The binder covers a patch on a Deinococcus Uma2 family endonuclease made up of an exposed strand, the face of a helix and the loop leading into that helix. It is an 82-residue minibinder, with a short strand followed by two helices.

Target sequence: MYPLHGQAGASKRHTLIGGNIFGTLYQNARKAGGHLYQNDMKLVVEGSAFVYPDVMLVWEPDDGSPHAETSPCLLVEVLSESTASHDRFGKHGIYTTIPSLQTYLIVEQSERRVYAYGRDGERWVLSDLQGEGHIDLPCLGRRLSLDETYDGVV

Starting binder sequence: MKQYVVSPSLILKNYENSQKLEKKFEKALEKVEKKSELSGKEMEKEMEKVFEQHRKDTDKNNDKFMDQAEKDTEEEERRKAQ

All structures here are modelled, so every effect on binding is a prediction rather than a measurement. Each candidate applies its swaps to the current lead, the best design so far, and is compared with it. Residues belong to the binder unless marked as the target's.

## Candidate 1

Which word fits the predicted binding of S18->A + E76->D: stronger or weaker?

Neither; it is about equal. On the first helix, alanine gives up the hydrogen bond from S18 to target D87. On the second, the shorter aspartate keeps the salt bridge with target R123. The serine's bond seems dispensable in this setting, and the starting design remains the current lead.

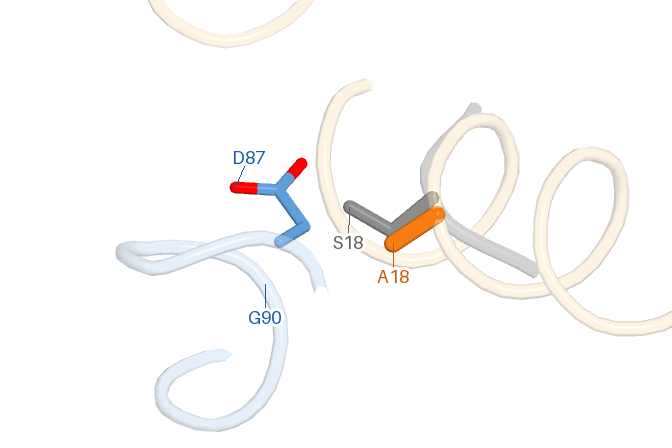
S18->A beside target D87 and G90, with the old side chain gray, the new one orange and target residues blue. Throughout, dashed lines are the polar contacts of just the one model drawn; the discussion ignores those that don't recur across predictions.

## Candidate 2

Is M47->F + E76->Q affinity-enhancing, affinity-reducing or affinity-neutral?

It is predicted to be neutral and is not kept. Phenylalanine on the second helix rests against target Y2, as methionine does. Glutamine trades the salt bridge to target R123 for a hydrogen bond, suggesting that an uncharged polar partner can serve this arginine.

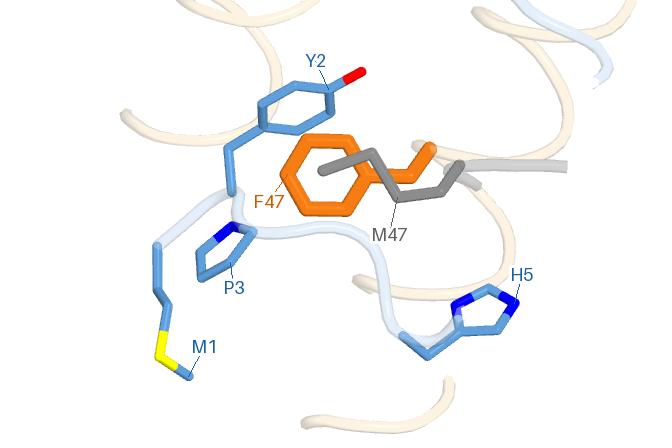
M47->F near target Y2, P3 and H5.

## Candidate 3

Does E33->R + R55->Q compromise recognition of the target?

No, modelled recognition is unaffected, and the current lead stands. Reversing the charge at position 33 costs the first helix a hydrogen bond to target Y2, while Q55 on the second gains one to target H86. The effects may cancel, or both may be small.

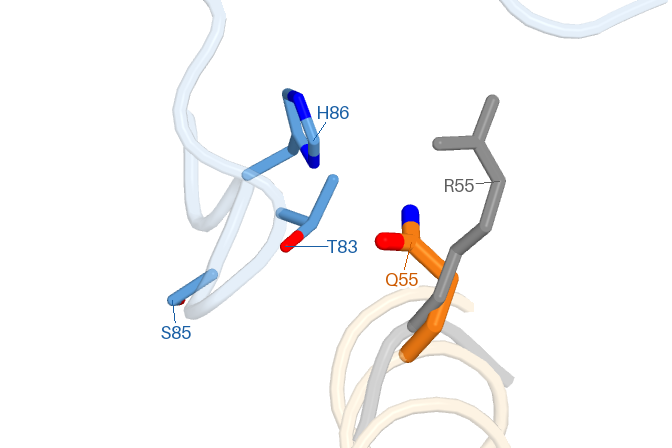
R55->Q beside target T83, S85 and H86.

## Candidate 4

Should N14->S + L29->N + F65->A be avoided?

Not necessarily; the set is computed to be neutral, though it is not adopted. The small A65 still meets target F89 but cannot reach target L126, and T58 and N62 lose packing against the target loop. S14 on the first helix settles against target F89, perhaps compensating. Position 29 has no lasting contact either way.

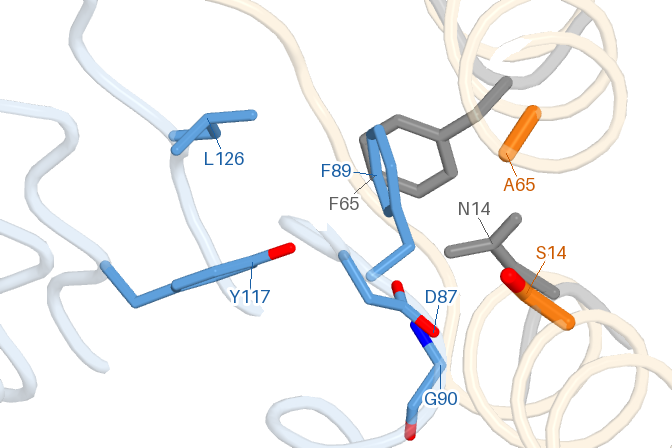
F65->A and N14->S among target F89, G90, Y117 and L126.

## Candidate 5

How does T58->N + N62->D rate: helpful, harmful or neutral?

It helps predicted binding and becomes the current lead. Both positions face the target loop from the second helix. Packing at position 58 moves from target H86 to target D87, and the hydrogen bond at position 62 moves from the backbone of target H86 to that of target R88. Contact with target F89 persists.

A carboxylate is a good acceptor for a backbone NH, which may outweigh the nearby like charge of target D87. Since the swaps arrive together, neither earns the credit alone.

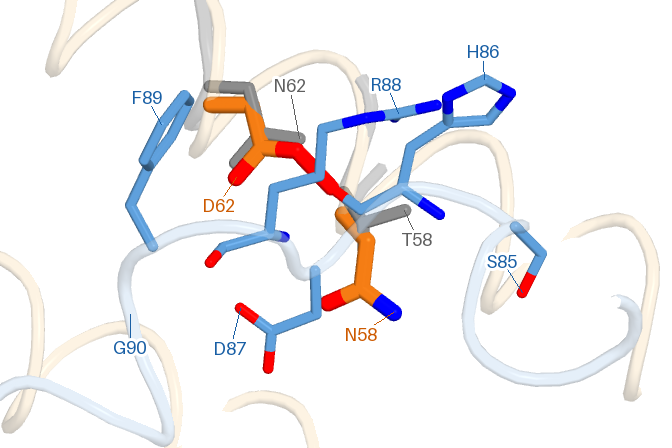
N62->D and T58->N along target residues S85 to G90.

## Candidate 6

Does S9->E + M47->F + F65->H hurt binding?

No, it is predicted to help, and all three swaps join N58 and D62 in the current lead. Histidine keeps a ring against target F89 and adds a hydrogen bond to target Y117, which phenylalanine's side chain cannot form. Positions 9 and 47 have no stable target contact before or after, so H65 is the likeliest contributor, although it is not isolated here.

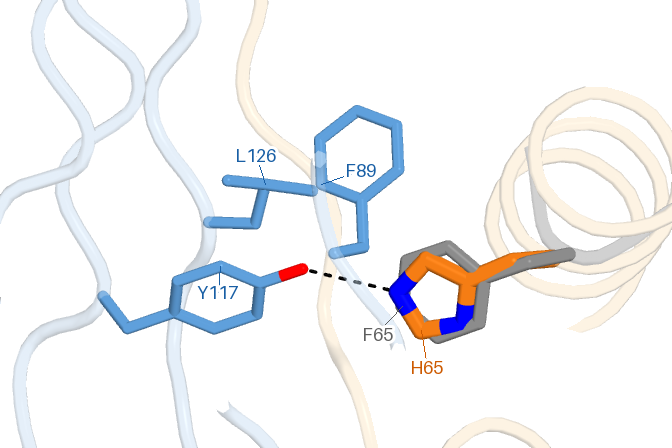
F65->H beside target F89, Y117 and L126.

## Candidate 7

Is binding expected to be stronger or weaker with E22->A + E76->Y + E77->L?

Far weaker, and the swaps are dropped. The variant has no reliably modelled placement, so its contacts cannot explain the result. Of the three glutamates removed, only E76 engages the target in the current lead, through its salt bridge with target R123. Losing so much surface charge might also disturb the binder's helices.

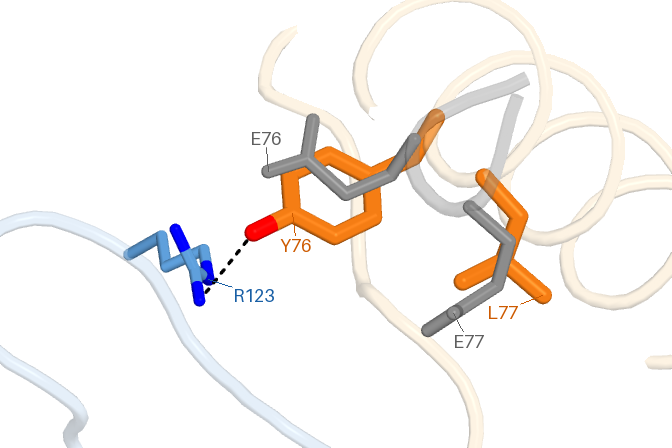
E76->Y and E77->L near target R123.

## Candidate 8

Where does N14->A + E76->Y belong: affinity-enhancing, affinity-reducing or affinity-neutral?

It is computed to be neutral, leaving the current lead in place. Alanine loses the hydrogen bond from N14 to the backbone of target G90, and tyrosine lies against target R123 in place of the salt bridge. D62 gains a bond to the backbone of target F89. Y76 alone therefore seems unlikely to explain candidate 7.

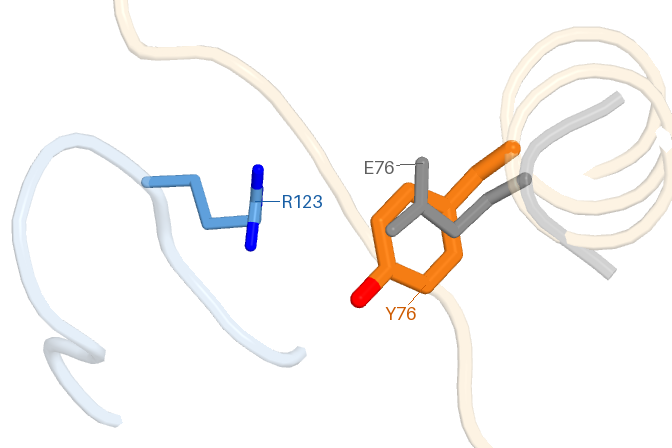
E76->Y beside target R123.

## Candidate 9

Does D59->E + H65->F compromise recognition of the target?

Yes, predicted recognition suffers, and the pair is discarded. Either acid at position 59 only grazes target H86. Phenylalanine preserves contact with target F89 but forfeits the hydrogen bond to target Y117, and N14 loses its bond to target G90. This suggests that histidine's polar ring offers something a purely hydrophobic one lacks.

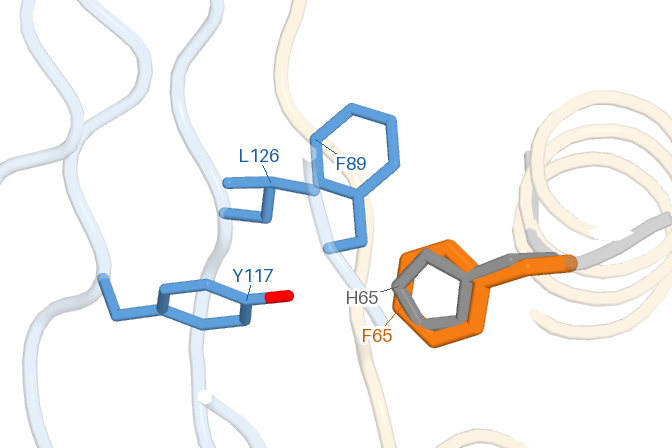
H65->F beside target F89, Y117 and L126.

## Candidate 10

Is S36->P + E74->A a pair to avoid?

Not necessarily; it is neutral in the prediction, and the current lead is unchanged. Position 36 lies in the loop between the binder's helices, where a rigid proline is apparently tolerated, and position 74 is on the second helix. Neither engages the target before or after.

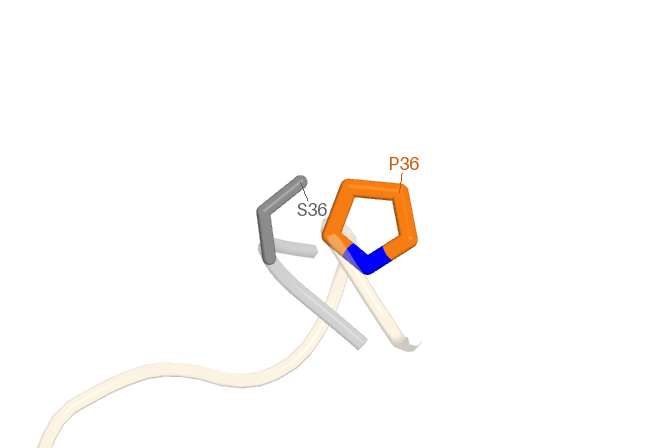
S36->P, with no target residue close enough to be drawn.

## Candidate 11

Does L12->F + L29->F + D62->G help, hurt or make no difference?

It hurts predicted binding badly and is rejected. In the current lead, D62 bonds to the backbone of target R88, forms a salt bridge with its side chain and touches target F89. Glycine surrenders nearly all of this and may also loosen the helix.

On the first helix, F12 loses leucine's contact with target T97, the packing of I11 and Y15 changes, and F29 reaches target Y2. G62 is a plausible cause, but the blame may be shared.

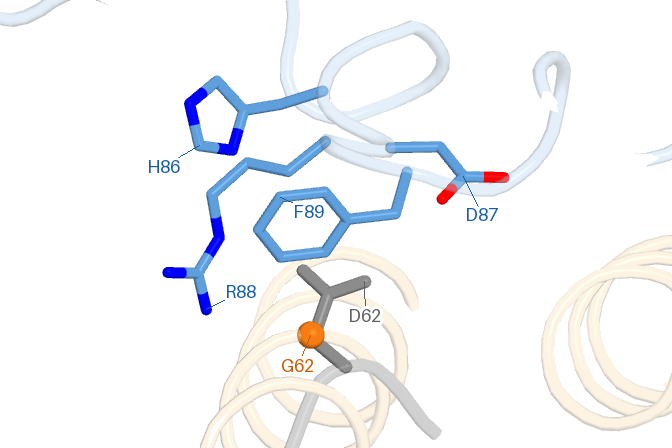
D62->G opposite target H86, D87, R88 and F89.

## Candidate 12

Does N14->A + S36->P + E76->Y hurt binding?

No, computed binding is essentially unchanged, and nothing is carried forward. Y76 both leans on target R123 and hydrogen-bonds to it, while P36 stays out of the interface. Positions 14 and 18 lose bonds to the backbone of target G90 and K91 respectively, possibly offset by a new one from D62 to the backbone of target F89.

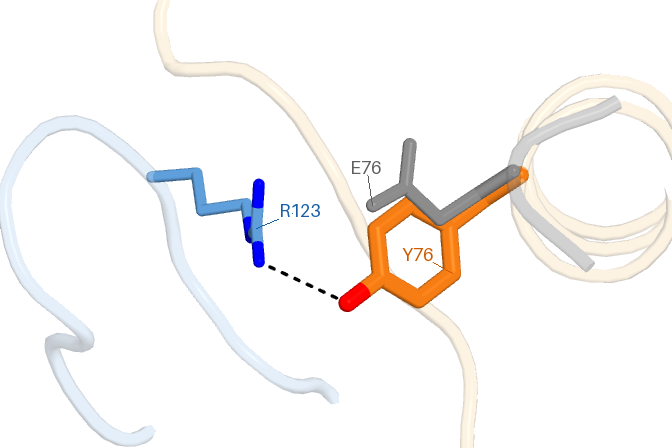
E76->Y next to target R123.

## Candidate 13

Stronger or weaker: which describes binding after V6->S + P8->A + Y15->R?

Weaker by a wide margin in the prediction, so the current lead stays. No dependable bound arrangement emerges, leaving only the old contacts as clues. V6 pairs backbone to backbone with target W124, P8 touches target E122, and Y15 covers target K91, G93 and I94.

Serine favors strands less than valine does, alanine lacks proline's rigidity, and arginine would put a positive charge near target K91. Any of these could contribute.

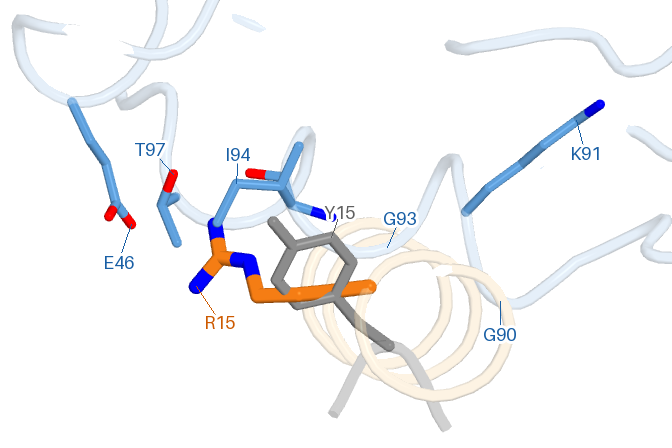
Y15->R near target K91, G93 and I94, with the variant laid onto the earlier design's pose.

## Candidate 14

Does K2->N + R55->S + D59->Y enhance affinity, reduce it or leave it alone?

Predicted affinity stays level, and the swaps are not kept. N2 retains the strand's bond with target D128, as suits an interaction between backbones. On the second helix, S55 exchanges arginine's packing on target H86 for a hydrogen bond and touches target A84. Y59 both bonds to and rests on target H86. Extra contacts at this end of the loop bring no evident gain.

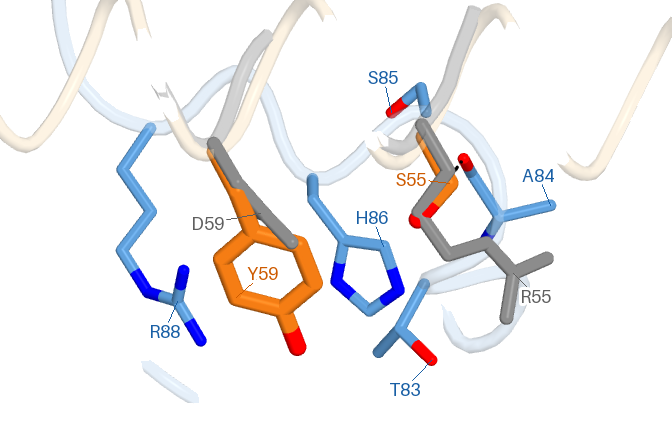
R55->S and D59->Y around target A84, S85 and H86.

## Candidate 15

Is recognition of the target compromised by D59->E + E74->A?

No, it is predicted to be unaffected, and the current lead holds. E59 merely brushes target H86, as aspartate does, and position 74 stays out of contact. Because E59 is tolerated here, H65->F becomes the more probable cause of the decline in candidate 9.

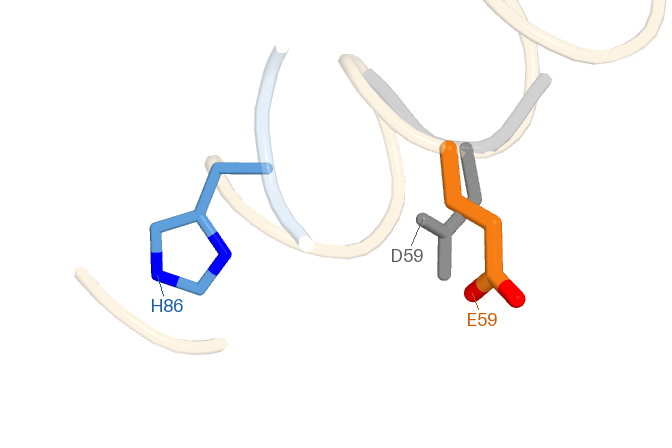
D59->E near target H86.

## Candidate 16

Should S18->Q + D62->M be avoided?

Yes, expected binding drops steeply, and the pair is set aside. The variant cannot be placed on the target with confidence. In the current lead, the small S18 fits against target G90 and bonds to target D87 and the backbone of target K91, so glutamine may be too long. Methionine cannot reproduce the polar interactions of D62 with target R88. Either swap, or both, could be responsible.

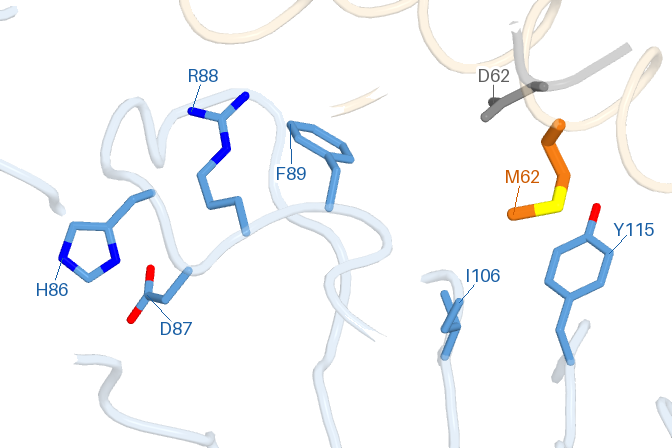
D62->M near target D87, R88 and F89.

## Candidate 17

How does V50->A + K80->A rate: helpful, harmful or neutral?

It is neutral for modelled binding and is not retained. Both swaps trim side chains on the second helix, and neither position makes a persistent target contact in either form, which fits the lack of effect.

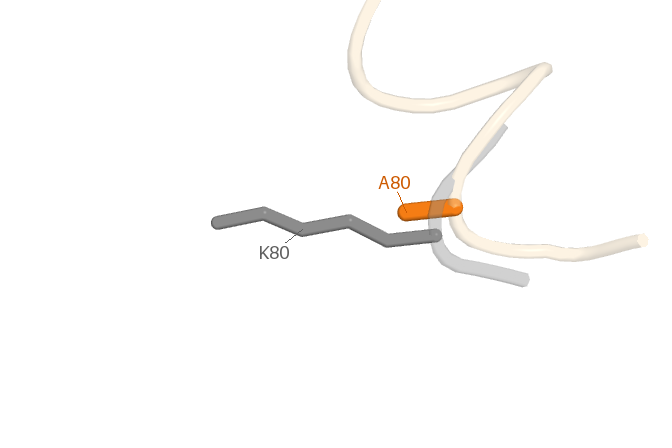
K80->A, with no target residue near enough to appear.

## Candidate 18

Does E22->M + F51->M + H65->F hurt binding?

Yes, predicted binding falls sharply, and the current lead is kept. Position 65 again loses its bond to target Y117. M51 touches target Y2 instead of target A84, which M22 only skims. The first helix also loses contacts from I11, L12 and N14 to target Y117, T97 and G90 respectively. The drop exceeds that of candidate 9, suggesting that one or both methionines add to the harm.

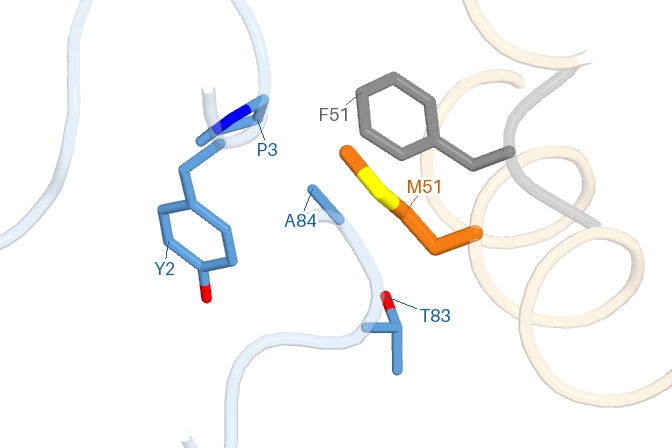
F51->M among target Y2, P3, T83 and A84.

## Candidate 19

Does Y4->M + S18->E + E26->D make binding stronger or weaker?

Much weaker, according to the prediction, and it is not adopted. M4 keeps both the backbone pairing and the packing with target L126, while position 26 remains outside the interface. E18 loses serine's bonds to target D87 and K91, and I11, L12 and N14 lose the same contacts as in candidate 18. A longer, negative side chain probably fits poorly beside target D87, though the other swaps cannot be cleared.

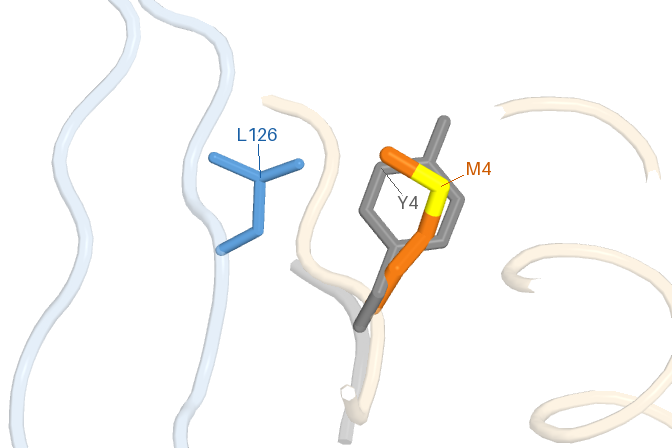
Y4->M beside target L126.

## The overall best design

Candidate 6 is the best design, carrying S9->E + M47->F + T58->N + N62->D + F65->H. It is predicted to bind far better than the starting design, with a confidently modelled interface.

Final binder sequence: MKQYVVSPELILKNYENSQKLEKKFEKALEKVEKKSELSGKEMEKEFEKVFEQHRKDNDKNDDKHMDQAEKDTEEEERRKAQ

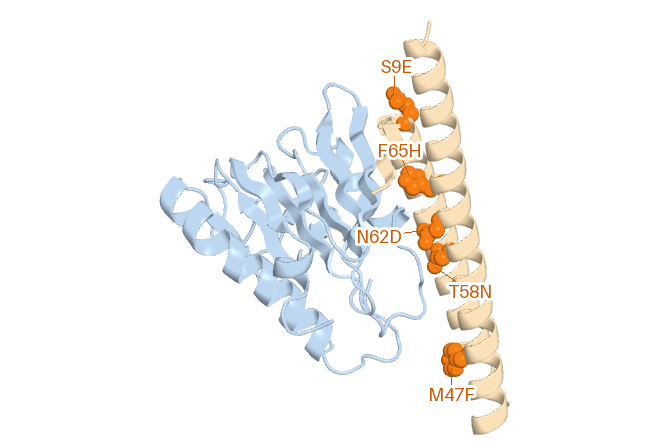
The whole final complex, with the target pale blue, the binder pale orange and side chains that differ from the start as orange spheres.

## What this target wants from a binder

The predictions favor a short strand whose positions 2, 4 and 6 pair with the backbone of target D128, L126 and W124. Beside it, hydrophobic or aromatic side chains at I11, L12 and Y15 cover the target helix. Position 18 appears to need a small residue: alanine is tolerated in the starting design, whereas glutamine and glutamate each occur in candidates predicted to bind far more weakly.

On the second helix, the models favor N58 together with D62 against the target loop, and a ring that can hydrogen-bond at position 65, where histidine meets target F89 and Y117. Position 76 is more permissive, with glutamate, aspartate, glutamine and tyrosine all able to partner target R123.

The predictions argue against returning H65 to phenylalanine. With less certainty about the individual swaps, they also disfavor glycine or methionine at position 62, methionines at positions 22 and 51, changing V6, P8 and Y15 together, and removing the glutamates at 22, 76 and 77 at once.